The target is a PadR family transcriptional regulator from Salinirubellus salinus, and the binder is a 93-residue miniprotein.

Target sequence: MHNLSSFQRDLLITVAGMGPISGTEIKDHIEERWGEEVNHSRLYPNLEDLAMMNLIRINKNTGGRHNHYSVMPMGERNITSYREWESNHLDEEEDAEREENDEIE
Starting binder, the first parent: SEDELSEEDLSSLAKEFKEAIKNPDDPEKREELAEKLRKLYREQGKPPVDSEQIANAIGILMDEYPDGDVSDKELLDLAKRLNKIVDKYLASQ

The predicted pose of the binder on its target:
Amino acid sequence: MHNLSSFQRDLLITVAGMGPISGTEIKDHIEERWGEEVNHSRLYPNLEDLAMMNLIRINKNTGGRHNHYSVMPMGERNITSYREWESNHLDEEEDAEREENDEIE
Amino acid sequence: SEDELSEEDLSSLAKEFKEAIKNPDDPEKREELAEKLRKLYREQGKPPVDSEQIANAIGILMDEYPDGDVSDKELLDLAKRLNKIVDKYLASQ
């Protein structure tokens, strides 16, 4: 799986969670999350990198609105793999306690 | 040897970029541009890159110009950026 910067990770999750989503909508949401302005010269090169990694794609909106971004299957797997890594490292102690309690029949 | 595309190759890509931007609803124009870059890379001995991945990246580059209004200088810049994007991807493999 590709290593993503924190910014790229947040872009990927934004597209997956809110897609189909326009470039303007992505910009607005990522600015809210990061608490700062995100201009085109930062936004679009990172979206292009994600597309080259086969994690997202751009599609024409059939409703005549702006083009929309959506997550690709590899992007979903990247996110799932990252969440599993987080769970294994952050929730491990809690899961072990639950498993011990469940052993009692 | 050098991995950079020649000025002639970049100008040719810019011409194809112009056609893709003028026909944003025609995915074949993006595919034709992607195939052109792929052929140029093959001639340089670079590893193959899926043309659909390149076409997808082209679509995102075009999204910066939603009205399709681009100068010749901007078209050449887009061709250079496309080249840089694909080179960056290959370097990360």

No laboratory measurement stands behind these notes: the structures and the effects on binding are all computed predictions.

The first step changes two neighbors near the end of the binder's helix 3, Leu61 to Gln and Glu64 to Tyr. Swapping in this pair is predicted to leave a much weaker binder of the target. In the parent, Leu61 packs against the target's Glu48, while Glu64, in the loop just after the helix, rests on the target's Tyr44 with its negative charge uncomfortably close to Glu48. For the double variant the model settles on no reliable placement, so there are no new contacts to read. One plausible reason is that Gln61 gives up a greasy contact for a polar one, but the two changes are not separated here. The parent stays.

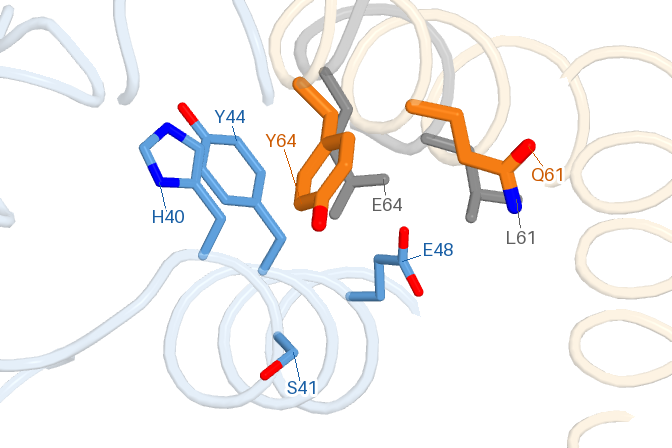
Leu61 to Gln and Glu64 to Tyr, with the old side chains gray, the new ones orange, and the target's His40, Ser41, Tyr44 and Glu48 blue. These views use one predicted model apiece and draw its polar contacts as dashes; the description keeps to bonds found in a majority of the models.

The second step pairs Asp63 to Leu, in helix 3, with Ile85 to Leu, in helix 4. As for this pair on the parent, the prediction is that it binds the target far more loosely. Asp63 hydrogen-bonds to three target residues, Tyr44, Asn67 and Tyr69, and also packs on Tyr44, Ile58 and Tyr69. Ile85 packs on the target's Glu48 and Met52. The variant's pose is too uncertain to show what replaces these contacts. Leucine cannot hydrogen-bond through its side chain, which probably matters at 63, though the change at 85 may contribute. The parent is kept.

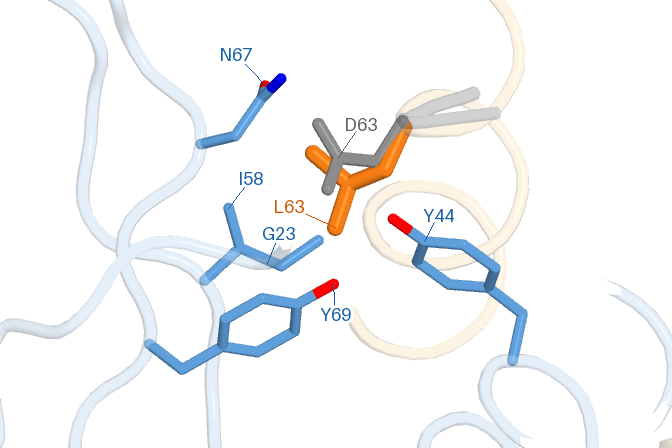
Asp63 to Leu, beside the target's Gly23, Tyr44, Ile58, Asn67 and Tyr69.

Next come Gln53 to Asp, near the start of helix 3, and Gly59 to Arg, further along it. Computed for this pair: much weaker binding to the target. The side chain of Gln53 hydrogen-bonds to the backbone of the target's Met52 and packs on Met52 and Asn54. Gly59 has only a glancing contact with the target's Ile58. The model gives no trustworthy pose for the variant. Arginine is far bulkier than glycine, so crowding at 59 is a fair suspicion, but the shorter, negatively charged Asp53 could equally be to blame. The parent is unchanged.

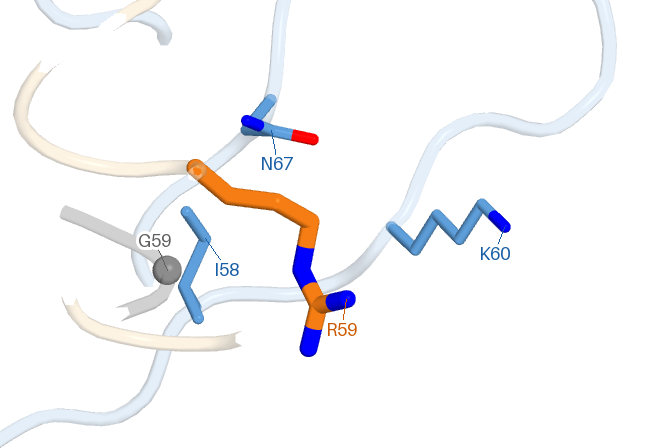
Gly59 to Arg, near the target's Ile58, Lys60 and Asn67.

This step changes Leu61 to Ile in helix 3 and Lys88 to Val in helix 4. With both on the binder, predicted binding is about flat against the parent. Ile61 still packs on the target's Glu48, as Leu61 does. Lys88 packs on the target's Asp49 and forms a salt bridge with it, and Val88 keeps no steady contact at all. Asp63 also loses its hydrogen bond to Tyr44. The likely reading is that one greasy side chain replaces another at 61, and that the salt bridge at 88 adds little, unless the two effects cancel. With no clear gain, the parent stays.

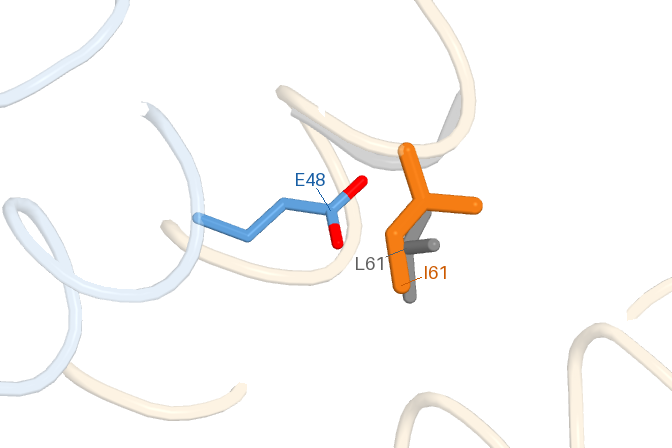
Leu61 to Ile, against the target's Glu48.

Now Gln53 becomes Arg and Ala55 becomes Ile, both in the first part of helix 3. Affinity after this pair is predicted to stand above that of the parent. Arg53 keeps what Gln53 had: a side-chain hydrogen bond to the backbone of Met52, and packing on Met52 and Asn54. Residue 55 has no steady contact with the target before or after. Elsewhere, the binder's Asn56 gains packing on the target's Ala51, while Asp63 loses its hydrogen bond to Tyr44. These contacts do not clearly explain the gain, nor show which change brings it. Arg53 and Ile55 are both carried into the new parent.

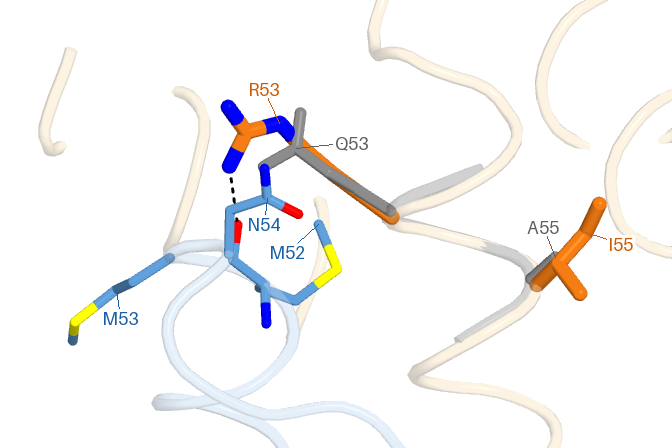
Gln53 to Arg and Ala55 to Ile, with the target's Met52, Met53 and Asn54.

On this new parent, the next step changes Ile60 to Val in helix 3 and Glu64 to Pro in the loop after it. Swapping in the two together is predicted to leave a stronger binder of the target. Ile60 sits in a greasy pocket, packing on the target's Tyr44, Leu47, Glu48, Ile58 and Tyr69; the smaller Val60 keeps all of these but Tyr44. Pro64 still packs on Tyr44 and no longer places a negative charge near Glu48. Hydrogen bonds also appear from Arg53 to the backbone of Met53, from Asn56 to the backbone of Ala51, and from Asp63 to Tyr44. Relief of the charge clash is a reasonable partial explanation, though the pair is not separated. Val60 and Pro64 join the parent.

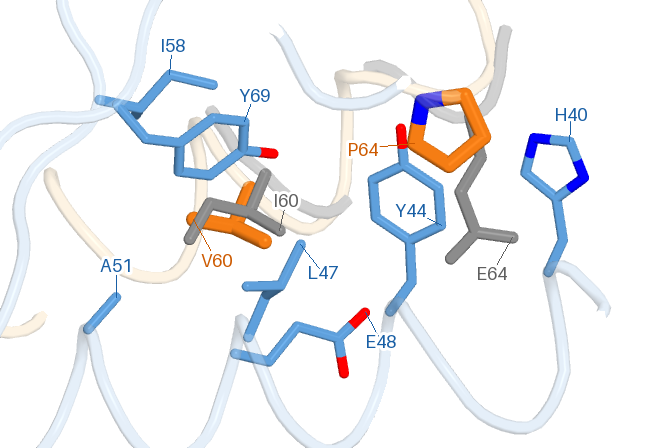
Ile60 to Val and Glu64 to Pro, among the target's His40, Tyr44, Leu47, Glu48, Ala51, Ile58 and Tyr69.

Attention moves to helix 4, with Arg81 to Ile and Tyr89 to Arg. As for this pair on the parent, it is predicted to bind the target far more loosely. Arg81 forms a salt bridge with the target's Glu48, and Tyr89 packs on the target's Met52. The variant has no dependable pose, so the new contacts are unknown. Isoleucine has no charge to offer Glu48, which may be part of the cost, but the loss of the aromatic ring at 89 is tangled up with it. The parent stays.

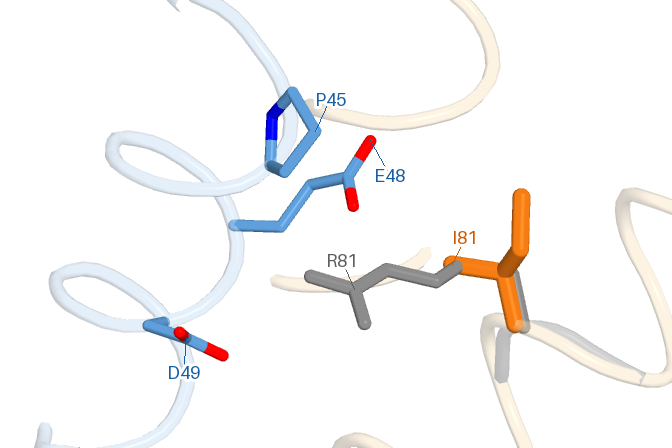
Arg81 to Ile, laid onto the parent's pose, near the target's Pro45, Glu48 and Asp49.

The following step changes Pro24 to Lys, in a loop, and Arg53 to Trp, in helix 3. Computed for this pair: much weaker binding to the target. Pro24 only grazes the target's Lys60, whereas Lys24 hydrogen-bonds to the backbone of Gly64 and Arg65. Trp53 keeps the bond to the backbone of Met52 and the packing on Met52, but loses the bond to Met53 and the contact with Asn54. Asn56 loses its contacts with Ala51, and Asp63 its bond to Tyr44. The new bonds at 24 evidently do not make up for the rest, perhaps because tryptophan is bulky and uncharged where arginine is long and flexible. The parent is retained.

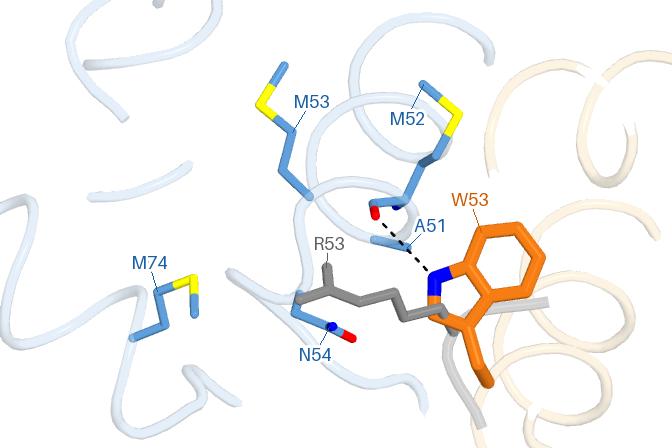
Arg53 to Trp, with the target's Ala51, Met52, Met53, Asn54 and Met74.

Here Pro24 to Lys returns, this time alongside Asp63 to Tyr. With this pair on the binder, predicted binding is far down against the parent. Asp63 again brings its hydrogen bonds to Tyr44, Asn67 and Tyr69, and its packing on Tyr44, Ile58 and Tyr69. No pose of the variant can be relied on. Tyrosine can hydrogen-bond, but it is much larger than aspartate and carries no negative charge, so it may simply not fit the same place. Lys24 is present in both of its trials beside a second change, so its own effect remains open. The parent stands.

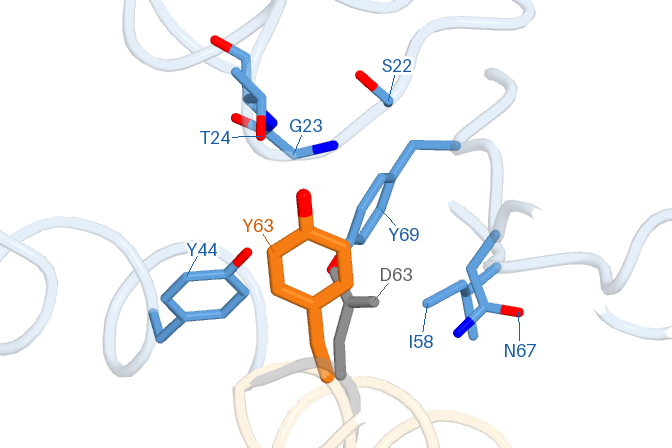
Asp63 to Tyr, laid onto the parent's pose, near the target's Ser22, Gly23, Thr24, Tyr44, Ile58, Asn67 and Tyr69.

This step combines Val60 to Glu, in helix 3, with Arg81 to Ala, in helix 4. Affinity after the pair is predicted to stand below that of the parent. Val60 packs on the target's Leu47, Glu48, Ile58 and Tyr69, while Glu60 makes only light contact with Ile58, Asn67 and Tyr69. Ala81 loses the salt bridge with Glu48 and packs on Ser41 instead. The binder also sits differently on the target, so the contacts cannot be compared one for one. A charged side chain is a poor match for a greasy pocket, which probably counts against Glu60. The parent remains.

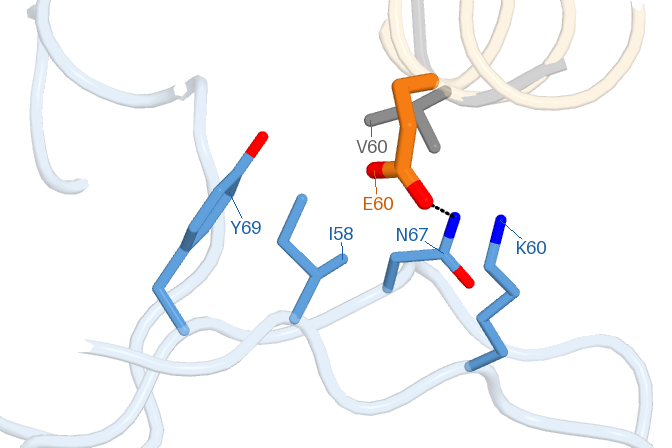
Val60 to Glu, with the old binder laid onto the new pose, near the target's Ile58, Lys60, Asn67 and Tyr69.

A single change follows, Lys22 to Glu in helix 1. Swapping it in is predicted to leave about as good a binder of the target. Neither Lys22 nor Glu22 has a steady contact with the target, so even a reversal of charge has little to act on. It brings no gain, and the parent keeps Lys22.

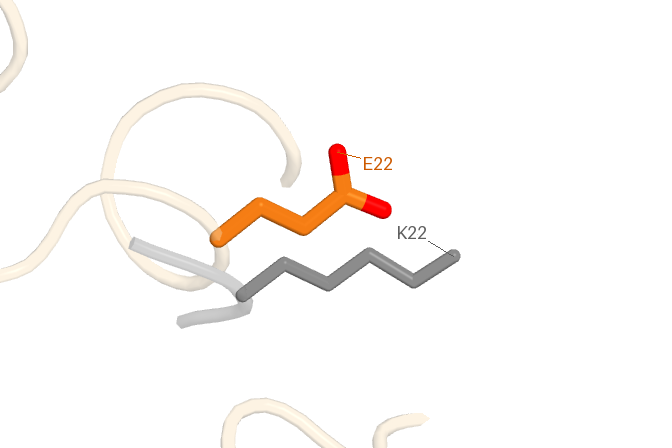
Lys22 to Glu, with no target residue close enough to be drawn.

Another single change returns to helix 3, Arg53 to Tyr. As for this change on the parent, it is predicted to bind the target far more loosely. Arg53 hydrogen-bonds to the backbone of Met52 and Met53 and packs on Met52 and Asn54. The model cannot place the tyrosine variant with confidence. Because nothing else changes, the loss belongs to this position, and an aromatic ring seems a poor substitute for a long, flexible, charged chain. Arg53 stays in the parent.

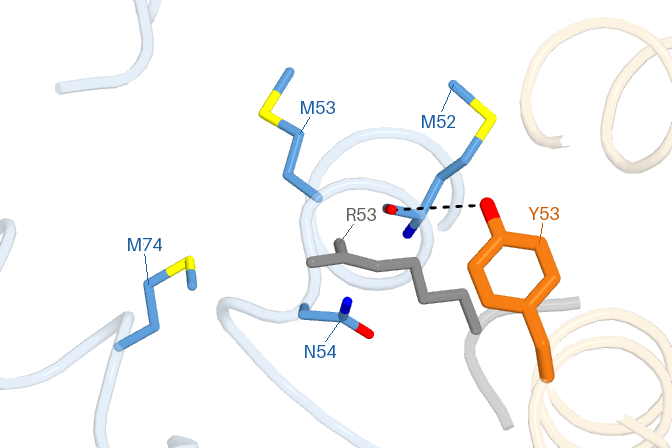
Arg53 to Tyr, with the target's Met52, Met53, Asn54 and Met74.

The next step goes back to residue 61, Leu61 to Met, again alone. Computed for this change: tighter binding to the target. Met61 packs on Glu48, just as Leu61 does, and Ile85 in helix 4 gains a contact with the target's Asp49. Methionine is greasy like leucine but more flexible, which may let the two helices settle a little better. The contacts themselves barely differ, so that is only a suggestion. Met61 enters the parent.

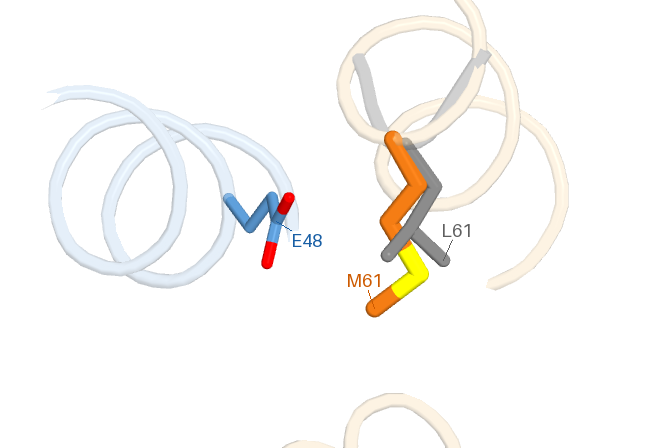
Leu61 to Met, against the target's Glu48.

Helix 3 now takes two changes, Ile54 to Gln and Val60 to Ala. With both on the binder, predicted binding is down against the parent. Residue 54 merely brushes the target's Met52 in either form. Ala60 still packs on Glu48 but loses Leu47, Ile58 and Tyr69. Arg53 and Val86 both lose their packing on Met52, and Asp63 its bond to Tyr44. Alanine is probably too small to fill the pocket that valine fills, though Gln54 may add to the cost. The parent is kept.

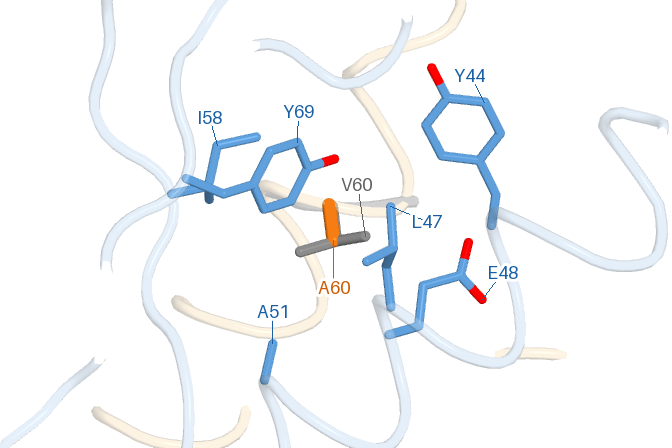
Val60 to Ala, among the target's Tyr44, Leu47, Glu48, Ala51, Ile58 and Tyr69.

This step tries Asp63 to Trp in helix 3 with Arg81 to Ala in helix 4. Affinity after the pair is predicted to stand far below that of the parent. At stake are Asp63's hydrogen bonds to Tyr44, Asn67 and Tyr69, and Arg81's salt bridge with Glu48. The variant's pose is too unsure to say what survives. Tryptophan is large and lacks aspartate's charge, so it is unlikely to replace those bonds, but the loss of Arg81 may share the blame. The parent stays.

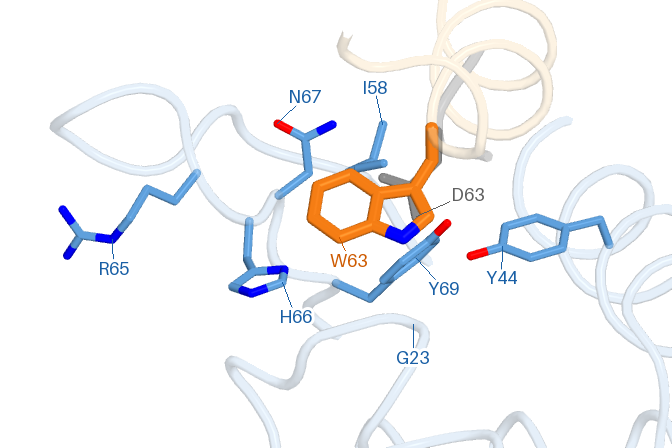
Asp63 to Trp, laid onto the parent's pose, near the target's Gly23, Tyr44, Ile58, Arg65, His66, Asn67 and Tyr69.

Residue 61 changes once more, Met61 to Arg, on its own. Swapping it in is predicted to leave a much weaker binder of the target. On paper Arg61 looks attractive: it still packs on Glu48 and adds a salt bridge with it. Yet Asp63 loses its bond to Tyr44, and Ile85 its contact with Asp49. Those losses look too small to explain so large a drop. Perhaps this spot favors a greasy side chain over a charged one, even with an opposite charge nearby. Met61 stays.

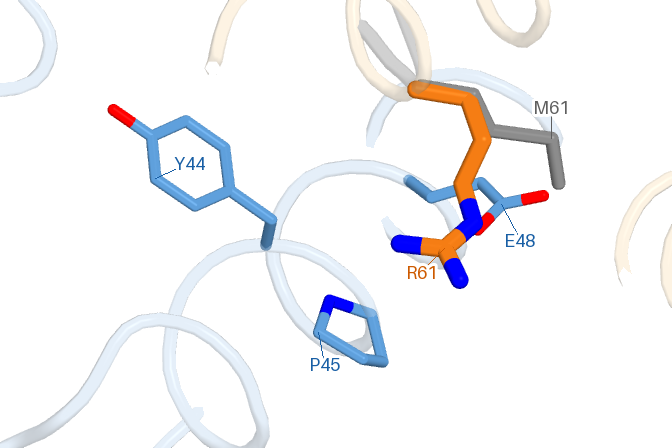
Met61 to Arg, near the target's Tyr44, Pro45 and Glu48.

The best design overall is therefore the parent carrying Arg53, Ile55, Val60, Met61 and Pro64, predicted to bind far better than the starting binder.

Final binder: SEDELSEEDLSSLAKEFKEAIKNPDDPEKREELAEKLRKLYREQGKPPVDSERIINAIGVMMDPYPDGDVSDKELLDLAKRLNKIVDKYLASQ

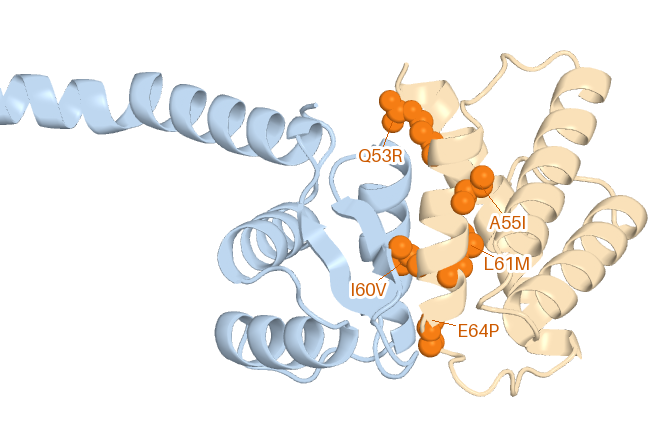
The whole final complex, with the target pale blue, the binder pale orange, and the side chains that differ from the start shown as orange spheres.

What, then, does this target want from a binder? The predictions favor a helix 3 that does most of the work. Position 60 wants a mid-sized greasy side chain for the pocket around Leu47, Ile58 and Tyr69: valine and isoleucine serve, while alanine and glutamate fare worse, each alongside another change. Position 61, against Glu48, also favors a greasy chain. Methionine does best, leucine and isoleucine are acceptable, and arginine on its own is costly despite its salt bridge.

Position 53 suits a long, flexible polar chain that reaches the backbone at Met52 and Met53. Arginine and glutamine both do this; tyrosine fails alone, and tryptophan and aspartate fail in pairs. At 63, aspartate is worth keeping for its bonds to Tyr44, Asn67 and Tyr69, since leucine, tyrosine and tryptophan all accompany large losses, though never alone. At 64, it seems sensible to avoid a negative charge beside Glu48, and proline is a good candidate.

In helix 4, Arg81 pairs with Glu48, and every variant lacking it does worse, always with a second change present. Ile85, Val86 and Tyr89 give greasy cover over Met52. Lys88's salt bridge with Asp49 looks less essential. The broader lesson is to match greasy with greasy and to keep the polar side chains that have partners. An added salt bridge does not guarantee a gain, and changes far from the target, as at 22, are likely to matter little.